A tryptophan on one of the target's helices offers a binder both a broad aromatic face and a hydrogen bond donor. Nearby lie a loop containing two prolines and several charged helical side chains. The site belongs to methylated-DNA--[protein]-cysteine S-methyltransferase, a DNA repair protein, from Candidatus Vondammii sp. HM_W22.

Here is the target: MSYQAVIHSPIGPLGIITDGDKLYSIDFLPAGTKLQSATDAGTAQVTEELRNYFKHADWHFSLSLRPKGTAFQLSVWQQLRQIPIGEVRSYGQIAKALGTGPRAVGNACRNNPLPIVVPCHRVVAATGPGGYDGQTGGRNMEIKGWLLAHEGVNL

And here is the starting minibinder, 64 residues long: MSEEEEEEKLFEKLKKDYLFYVKQFGKSDENLEIFLEISAEIYLPGNNPKVVKRALERLKEKFR

Folding the sequences together gives this model.
């Protein structure tokens, strides 16, 4: 698995994989990861739209997506795509819409291959923004807080 | 919005974003320069370059 681009951002290096003109994954990468310029037009569009998102919190992505997952994961990620910038939903709200439990929704959100673009950061615990607590999630929770604040959500 | 108001709004955002960046990656002269380059790439297109350059220089002055 080889990135077609690695860009720096206010939240760190982002690794981009495309499949043709479709966005396949975005990975949060460690400090010191070497930059890599986009080598094709589809990847260049993804990097440009991400930079526009970082400049304009209300940026609407115009990207074709190809995330891989189970049918259940895909259904959760489709629900996430419905959440507008500046709004949040609880895990329970998503779970109710899909006829499942909030823990299963949380697991699907954790496995989202397209963070930022598929907005898992807009799903929160009913009692505040810090309800998501994955075991390696110190940095991921900080990133979630940054994304929400960037979008004008103060929880 | 006047140029002074745009500069102040951008400087305050850059300051908050830099402090987040440092929390994740550590404070160093190298990381400050990387962050300044990131911010130039994001903000120079479509904005007044004098305003952006002044905000970036203020950030550099504050944290170097």
């Amino acid at each position: 698995m080889s990135y077609q681009a690695v860009i720096h951002s206010p939240i760190g290096p982002l690794g981009i994989i495309t499949d043709g003109d479709k966005l396949y994954s975005i990975d949060f990468l460690p400090a010191g990861t070497k930059l890599q310029s986009a080598t094709d037009a589809g990847t260049a569009q993804v990097t440009e739209e991400l930079r526009n998102y970082f400049k304009h919190a209300d940026w609407h992505f115009s990207l074709s997506l190809r995330p891989k997952g189970t049918a259940f994961q895909l259904s959760v990620w489709q629900q996430l795509r419905q959440i507008p910038i500046g709004e949040v939903r609880s895990y329970g709200q998503i779970a109710k819409a899909l006829g499942t439990g909030p823990r299963a929704v949380g697991n699907a959100c954790r496995n989202n291959p397209l963070p930022i673009v598929v907005p898992c950061h807009r799903v929160v615990a009913a009692t505040g923004p810090g309800g998501y607590d994955g075991q390696t999630g110190g940095r991921n929770m900080e990133i979630k807080g940054w994304l929400l604040a960037h979008e004008g959500v103060n929880l | 919005m006047s140029e002074e108001e745009e500069e102040e709004k951008l400087f305050e955002k850059l300051k908050k974003d830099y402090l987040f960046y440092v929390k994740q990656f550590g404070k160093s002269d190298e990381n400050l320069e990387i962050f300044l380059e990131i911010s130039a790439e994001i903000y120079l297109p479509g904005n007044n370059p004098k305003v952006v350059k002044r905000a970036l220089e203020r950030l550099k002055e504050k944290f170097r």

All structures and effects on binding here are computed by a model, not measured.

At the start, the binder's first helix sets Asp17 and Phe20 against that tryptophan, Trp146, and pairs Lys23 with target Glu142. Its second helix reaches target Arg51, Phe54 and Lys55. Both helices meet the target's stretch from His8 to Pro13. Every replacement below is made in the binder.

What happens if we make p.Phe25Met and p.Glu41Gly together? Phe25, in the first helix, rests against target Ile11, Gly12, Pro13, Ala31 and Arg139, while Glu41, in the second, forms a salt bridge with target Arg51. Predicted affinity increases, and both replacements are carried forward. Met25 keeps Gly12, Pro13 and Ala31, Gly41 has no steady partner, and binder Tyr21 and Ile38 gain contact with target Pro10. Smaller side chains may let the binder settle against the loop, though neither replacement can be credited alone.

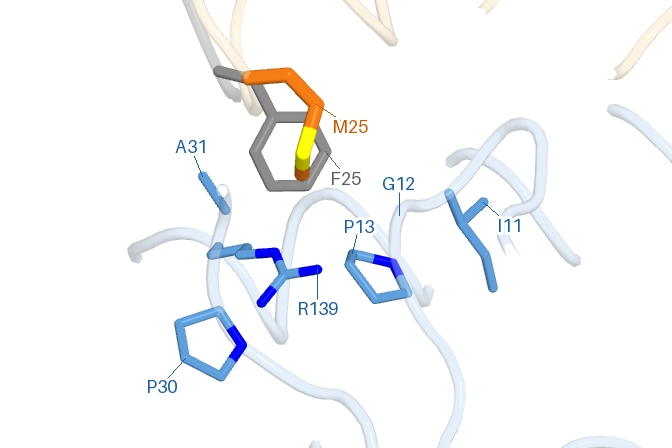
Replacement p.Phe25Met, with the old side chain gray, the new one orange, and target residues including Gly12, Pro13 and Ala31 blue. These views use one predicted model apiece and draw its polar contacts as dashes; the text goes by what most predictions agree on, which may be fewer bonds.

How does that design fare with p.Lys23Glu and p.Met25Val? Lys23 makes a salt bridge with target Glu142, and Met25 covers target Gly12, Pro13 and Ala31. Predicted affinity decreases sharply, and the binder cannot be placed reliably. Glutamate would probably repel Glu142, and valine is shorter than methionine and less suited to a helix.

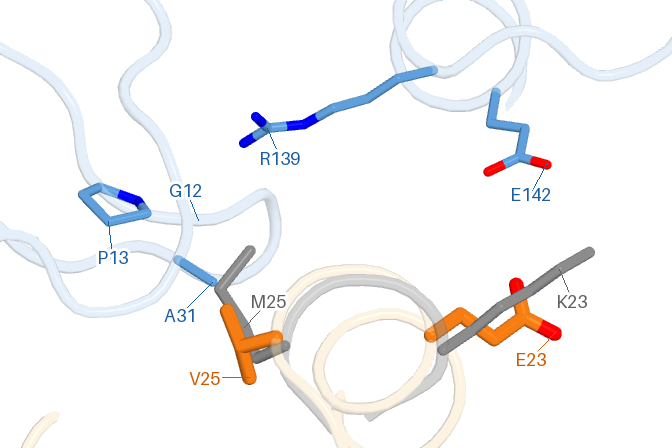
Replacements p.Met25Val and p.Lys23Glu beside target Gly12, Pro13, Ala31 and Glu142.

What about p.Lys23Tyr with p.Ile38Arg? Lys23 pairs with target Glu142, while Ile38, in the second helix, lies on target His8, Ser9 and Pro10. The result is a large decrease in predicted affinity, with no dependable pose. Losing the charge pair could be responsible, as could pushing a long, charged side chain into a close fit.

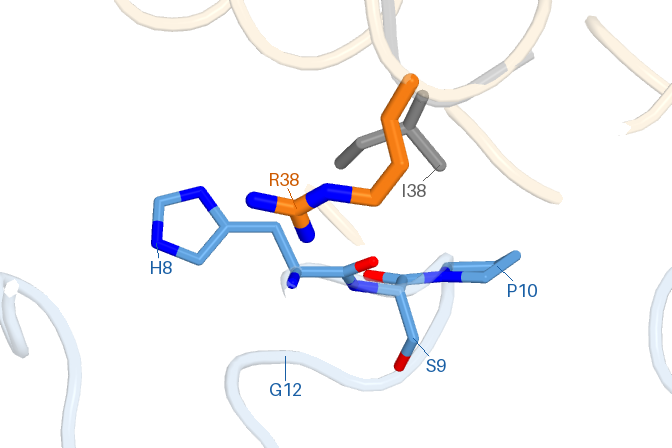
Replacement p.Ile38Arg, laid onto the earlier pose, near target His8, Ser9 and Pro10.

What would you expect from p.Phe20Glu and p.Tyr43Leu? Phe20 nestles among target Ile11, Glu142, Ile143 and Trp146, and Tyr43, in the second helix, leans on target Lys55. Predicted affinity decreases steeply, leaving the binder's position uncertain. A carboxylate seems poorly matched to nonpolar neighbours and another glutamate, although the leucine may contribute too.

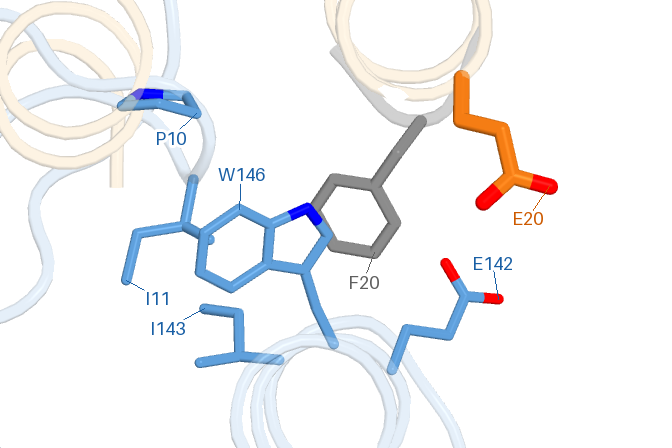
Replacement p.Phe20Glu, laid onto the earlier pose, among target Ile11, Glu142, Ile143 and Trp146.

How does the site respond to p.Phe20Tyr and p.Ile42Leu? Phe20 occupies that patch beside Trp146, and Ile42, in the second helix, touches target Pro10, Phe54 and Lys55. Conservative as both replacements are, predicted affinity decreases greatly and no trustworthy complex emerges. Perhaps the added hydroxyl is hard to bury, or leucine branches in the wrong place.

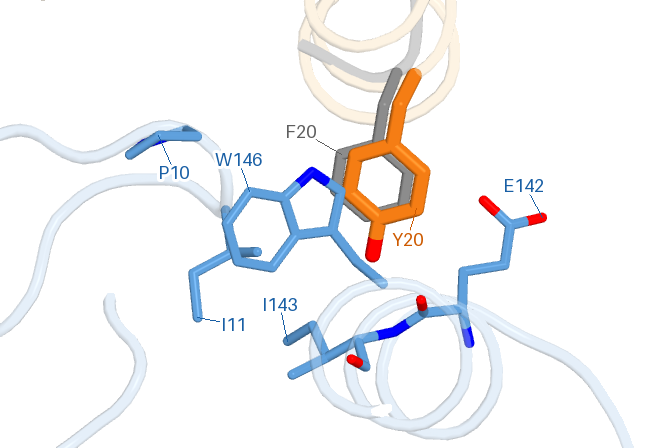
Replacement p.Phe20Tyr with target Ile11, Glu142, Ile143 and Trp146.

Where do p.Gln24Trp and p.Met25Phe take us? Gln24, in the first helix, hydrogen bonds to target Glu142, and Met25 sits on target Gly12, Pro13 and Ala31. Predicted affinity decreases markedly, and the pose is unresolved. Adjacent aromatic rings may crowd this part of the interface.

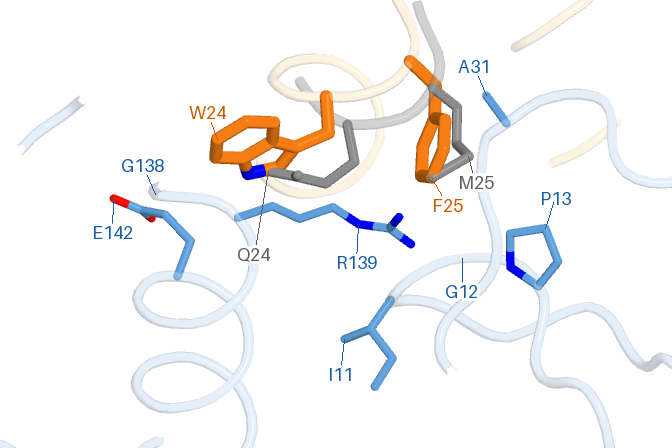
Replacements p.Met25Phe and p.Gln24Trp near target Gly12, Pro13, Arg139 and Glu142.

What if we combine p.Asp17Met with p.Lys23Asn? Asp17 both touches and hydrogen bonds to target Trp146, while Lys23 bridges to target Glu142. This trial brings a large decrease in predicted affinity and no reliable arrangement. Methionine accepts hydrogen bonds poorly and asparagine has no charge, so both polar links are plausibly weakened.

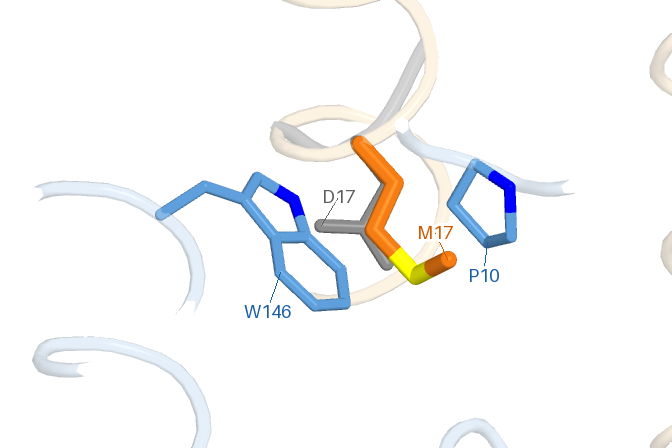
Replacement p.Asp17Met, laid onto the earlier pose, beside target Pro10 and Trp146.

What does p.Phe20Glu do by itself? The original ring contacts target Ile11, Glu142, Ile143 and Trp146, and this time binder Tyr43 stays. Predicted affinity decreases sharply, again without a credible pose. This replacement is therefore damaging enough alone, probably because it removes nonpolar packing and puts a negative charge near Glu142.

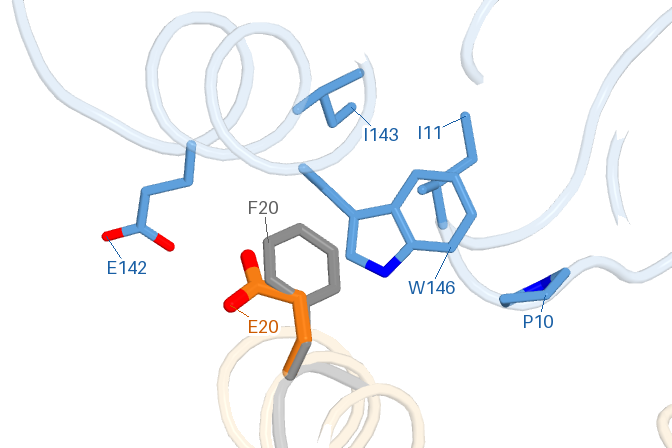
Replacement p.Phe20Glu, overlaid on the earlier pose, with target Pro10, Ile11, Glu142, Ile143 and Trp146.

Which way do p.Gln24Glu and p.Ile34Tyr move the design? Gln24 has its hydrogen bond to target Glu142, whereas Ile34, in the second helix, only grazes target His8. Predicted affinity decreases by a wide margin, and the binder finds no settled placement. Turning the amide into an acid may exchange a hydrogen bond for repulsion; the tyrosine's share is unknown.

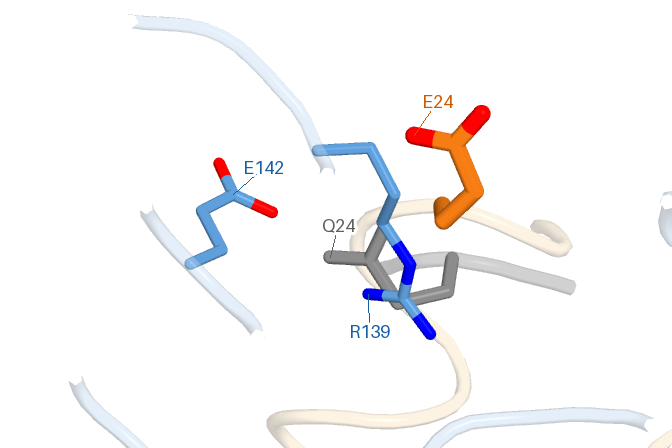
Replacement p.Gln24Glu near target Arg139 and Glu142.

What follows from p.Leu19Glu and p.Gly46Asp? Leu19, in the first helix, has no lasting contact with the target, and Gly46, in a loop, brushes target Lys55. Predicted affinity decreases. Glu19 still has no partner, Asp46 hydrogen bonds to target His56, and binder Ile34 settles on target His8. However, hydrogen bonds from binder Lys13 to target His150 and from the binder's Pro45 backbone to Lys55 disappear, and these losses may outweigh the gains.

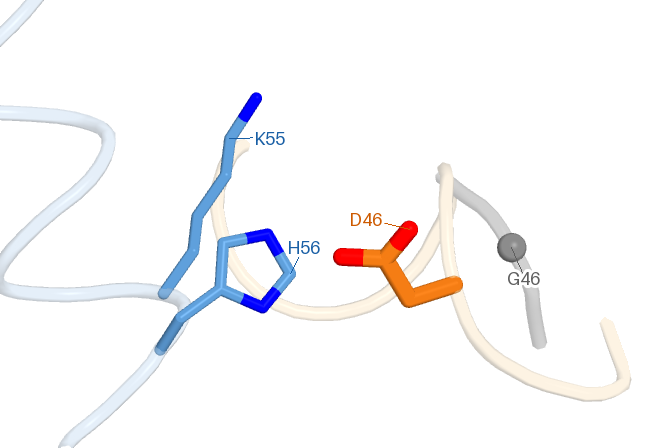
Replacement p.Gly46Asp, with the old binder laid onto the new pose, beside target Lys55 and His56.

How would you judge p.Phe20Tyr paired with p.Gln24Arg? Phe20 lies against target Ile11, Glu142, Ile143 and Trp146, and Gln24 bonds to Glu142. There is a steep decrease in predicted affinity, and the geometry is uncertain. Tyr20 has now fared badly in two combinations, which casts suspicion on its hydroxyl without isolating it.

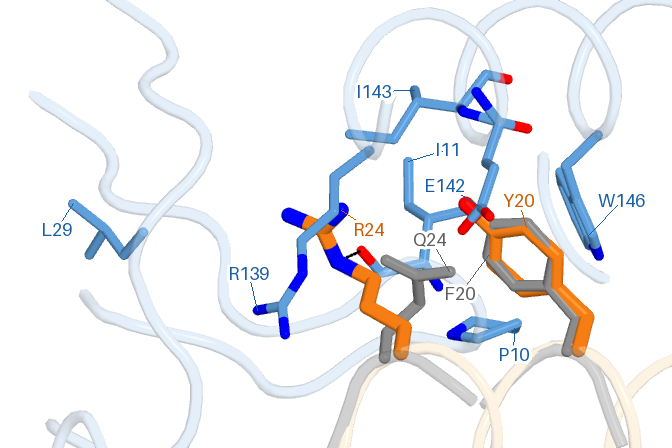
Replacements p.Phe20Tyr and p.Gln24Arg among target Ile11, Arg139, Glu142, Ile143 and Trp146.

And if p.Gln24Arg comes with p.Met25Leu? In the best design so far, Gln24 bonds to target Glu142 and Met25 meets target Gly12, Pro13 and Ala31. Predicted affinity decreases greatly, though here there is a pose to inspect. Arg24 hydrogen bonds to the backbone of target Ile11 and Arg139 and lies along Arg139 and Ile143. Leu25 keeps Gly12 and Ala31 but loses Pro13, and binder Ile34 gains target His8. These contacts do not readily explain so large a decrease.

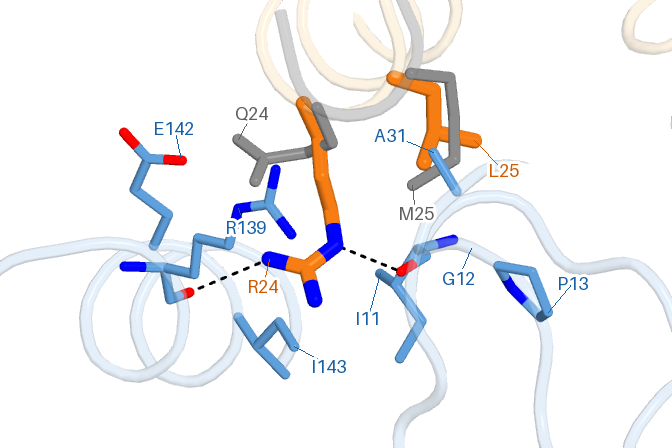
Replacements p.Gln24Arg and p.Met25Leu with target Ile11, Gly12, Pro13, Ala31, Arg139 and Ile143.

What does p.Gln24Met do alone? The glutamine it replaces hydrogen bonds to target Glu142. Predicted affinity increases, and Met24 joins the best design so far. It rests against target Arg139 and Ile143, while binder Phe20 loses Ile143 and binder Met25 loses target Gly12. A flexible, uncharged chain seems to suit the isoleucine and the arginine's hydrocarbon stem well enough to repay the lost hydrogen bond.

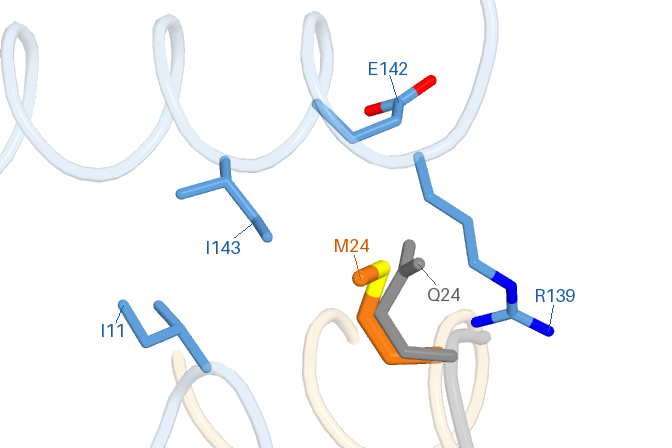
Replacement p.Gln24Met beside target Arg139, Glu142 and Ile143.

How does this design take p.Tyr21Pro and p.Ile38Glu? Tyr21, in the first helix, touches target Pro10, and Ile38 spans target His8, Ser9 and Pro10. Predicted affinity decreases heavily, with no convincing placement. Proline may disrupt the helix, and glutamate may be costly to shield from water against the loop.

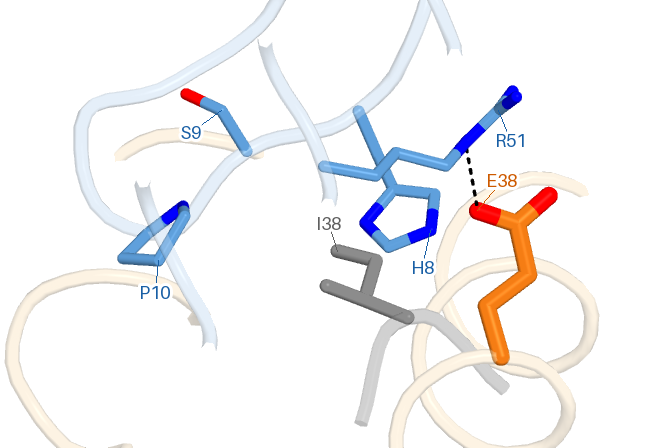
Replacement p.Ile38Glu near target His8, Ser9, Pro10 and Arg51.

What if the aromatic ring moves one helical turn, through p.Phe20Val and p.Met24Phe? Phe20 now contacts target Ile11, Glu142 and Trp146, and Met24 contacts target Arg139 and Ile143. A large decrease in predicted affinity follows, and the complex is poorly defined. Valine may be too short to fill the vacated space, and a rigid ring may not fit where methionine bends.

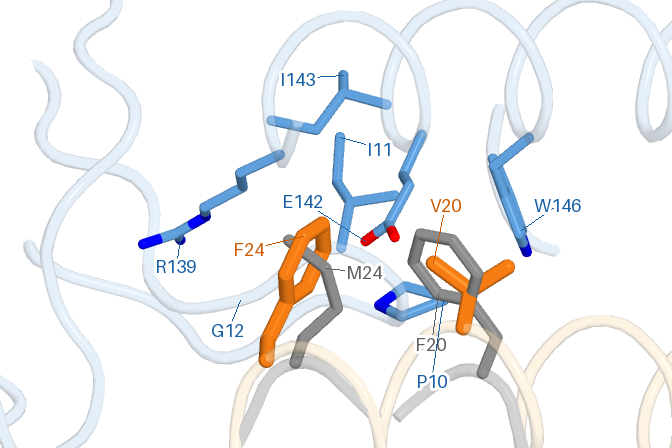
Replacements p.Met24Phe and p.Phe20Val among target Ile11, Arg139, Glu142, Ile143 and Trp146.

What do you make of p.Gly41Arg with p.Asn47Asp? Gly41 only skims target Arg51, and Asn47, in a loop, makes glancing contact with target Lys55. Predicted affinity increases, and both replacements are kept. Arg41 sits close to the like charge of Arg51, Asp47 has no steady partner, and binder Met25 regains target Gly12. The contacts leave the gain largely unexplained. Replacing glycine may steady the second helix, but the two replacements are not tested separately.

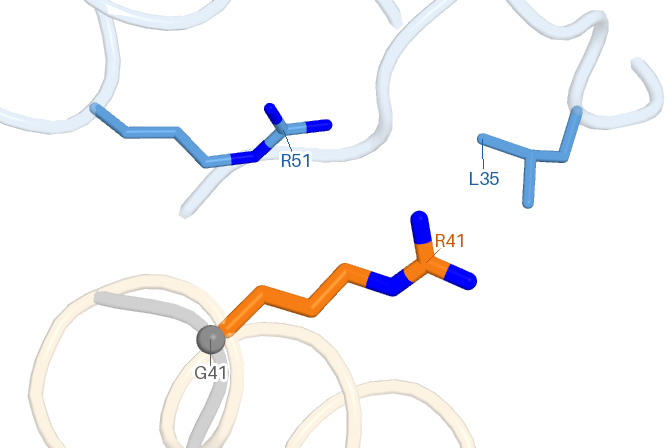
Replacement p.Gly41Arg beside target Leu35 and Arg51.

What comes of reversing two charges with p.Asp17Arg and p.Lys23Glu? Asp17 lies against target Trp146 and hydrogen bonds to it, and Lys23 forms the salt bridge to target Glu142. Predicted affinity decreases sharply, and no reliable pose remains. Arginine's side chain cannot accept the tryptophan's hydrogen bond, and glutamate likely repels Glu142, so either could be responsible.

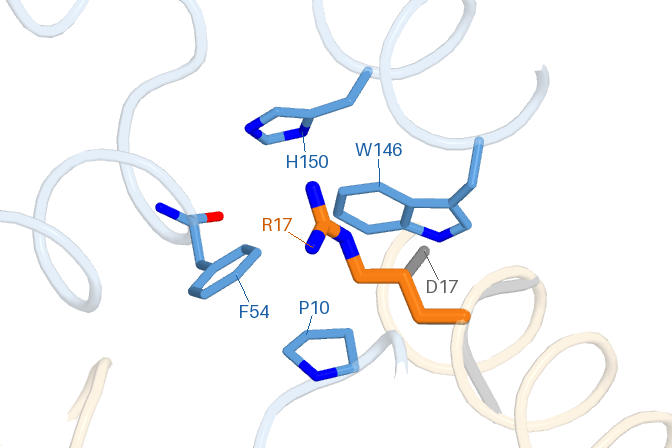
Replacement p.Asp17Arg, laid onto the earlier pose, near target Phe54, Trp146 and His150.

The best design overall differs from the start by p.Gln24Met, p.Phe25Met, p.Glu41Arg and p.Asn47Asp. Its predicted affinity is far higher, and its interface is modelled with confidence.

Its sequence is: MSEEEEEEKLFEKLKKDYLFYVKMMGKSDENLEIFLEISARIYLPGDNPKVVKRALERLKEKFR

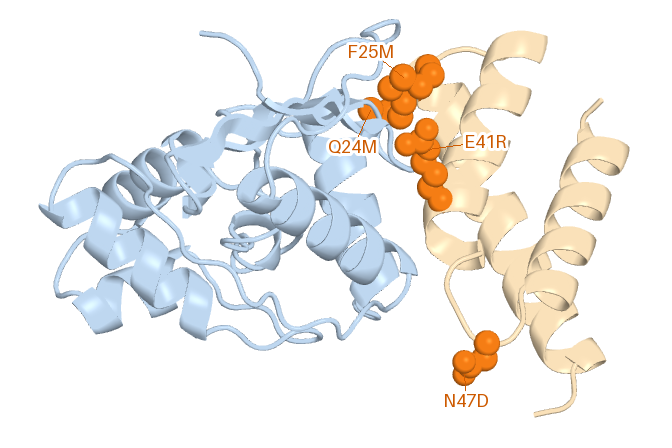
The whole final complex, with the target pale blue, the binder pale orange, and side chains that differ from the start as orange spheres.

So what does this target want from a binder? On the first helix, the predictions favor phenylalanine at position 20, against target Ile11, Glu142 and Trp146, and a flexible, nonpolar methionine at 24, against target Arg139, Glu142 and Ile143. Only these two positions are tested by single replacements. Paired replacements also point to a hydrogen bond acceptor at 17 for target Trp146, a positive charge at 23 for target Glu142, tyrosine at 21 on target Pro10, and methionine at 25 over target Gly12, Pro13 and Ala31.

On the second helix, the favored design has isoleucines at 34, 38 and 42, covering target His8 to Pro10 and reaching Phe54, while its Tyr43 and the backbone of its loop residue Pro45 hold target Lys55. Binder Arg41 and Asp47 are favored as a pair, and a salt bridge to target Arg51 appears dispensable.

The predictions argue most directly against glutamate at binder position 20. With less certainty, they also discourage tyrosine or valine there, acids at 23 or 24, aromatic rings or arginine at 24, branched side chains at 25, charges at 38, proline within the first helix, and loop changes that cost the backbone hydrogen bond to target Lys55.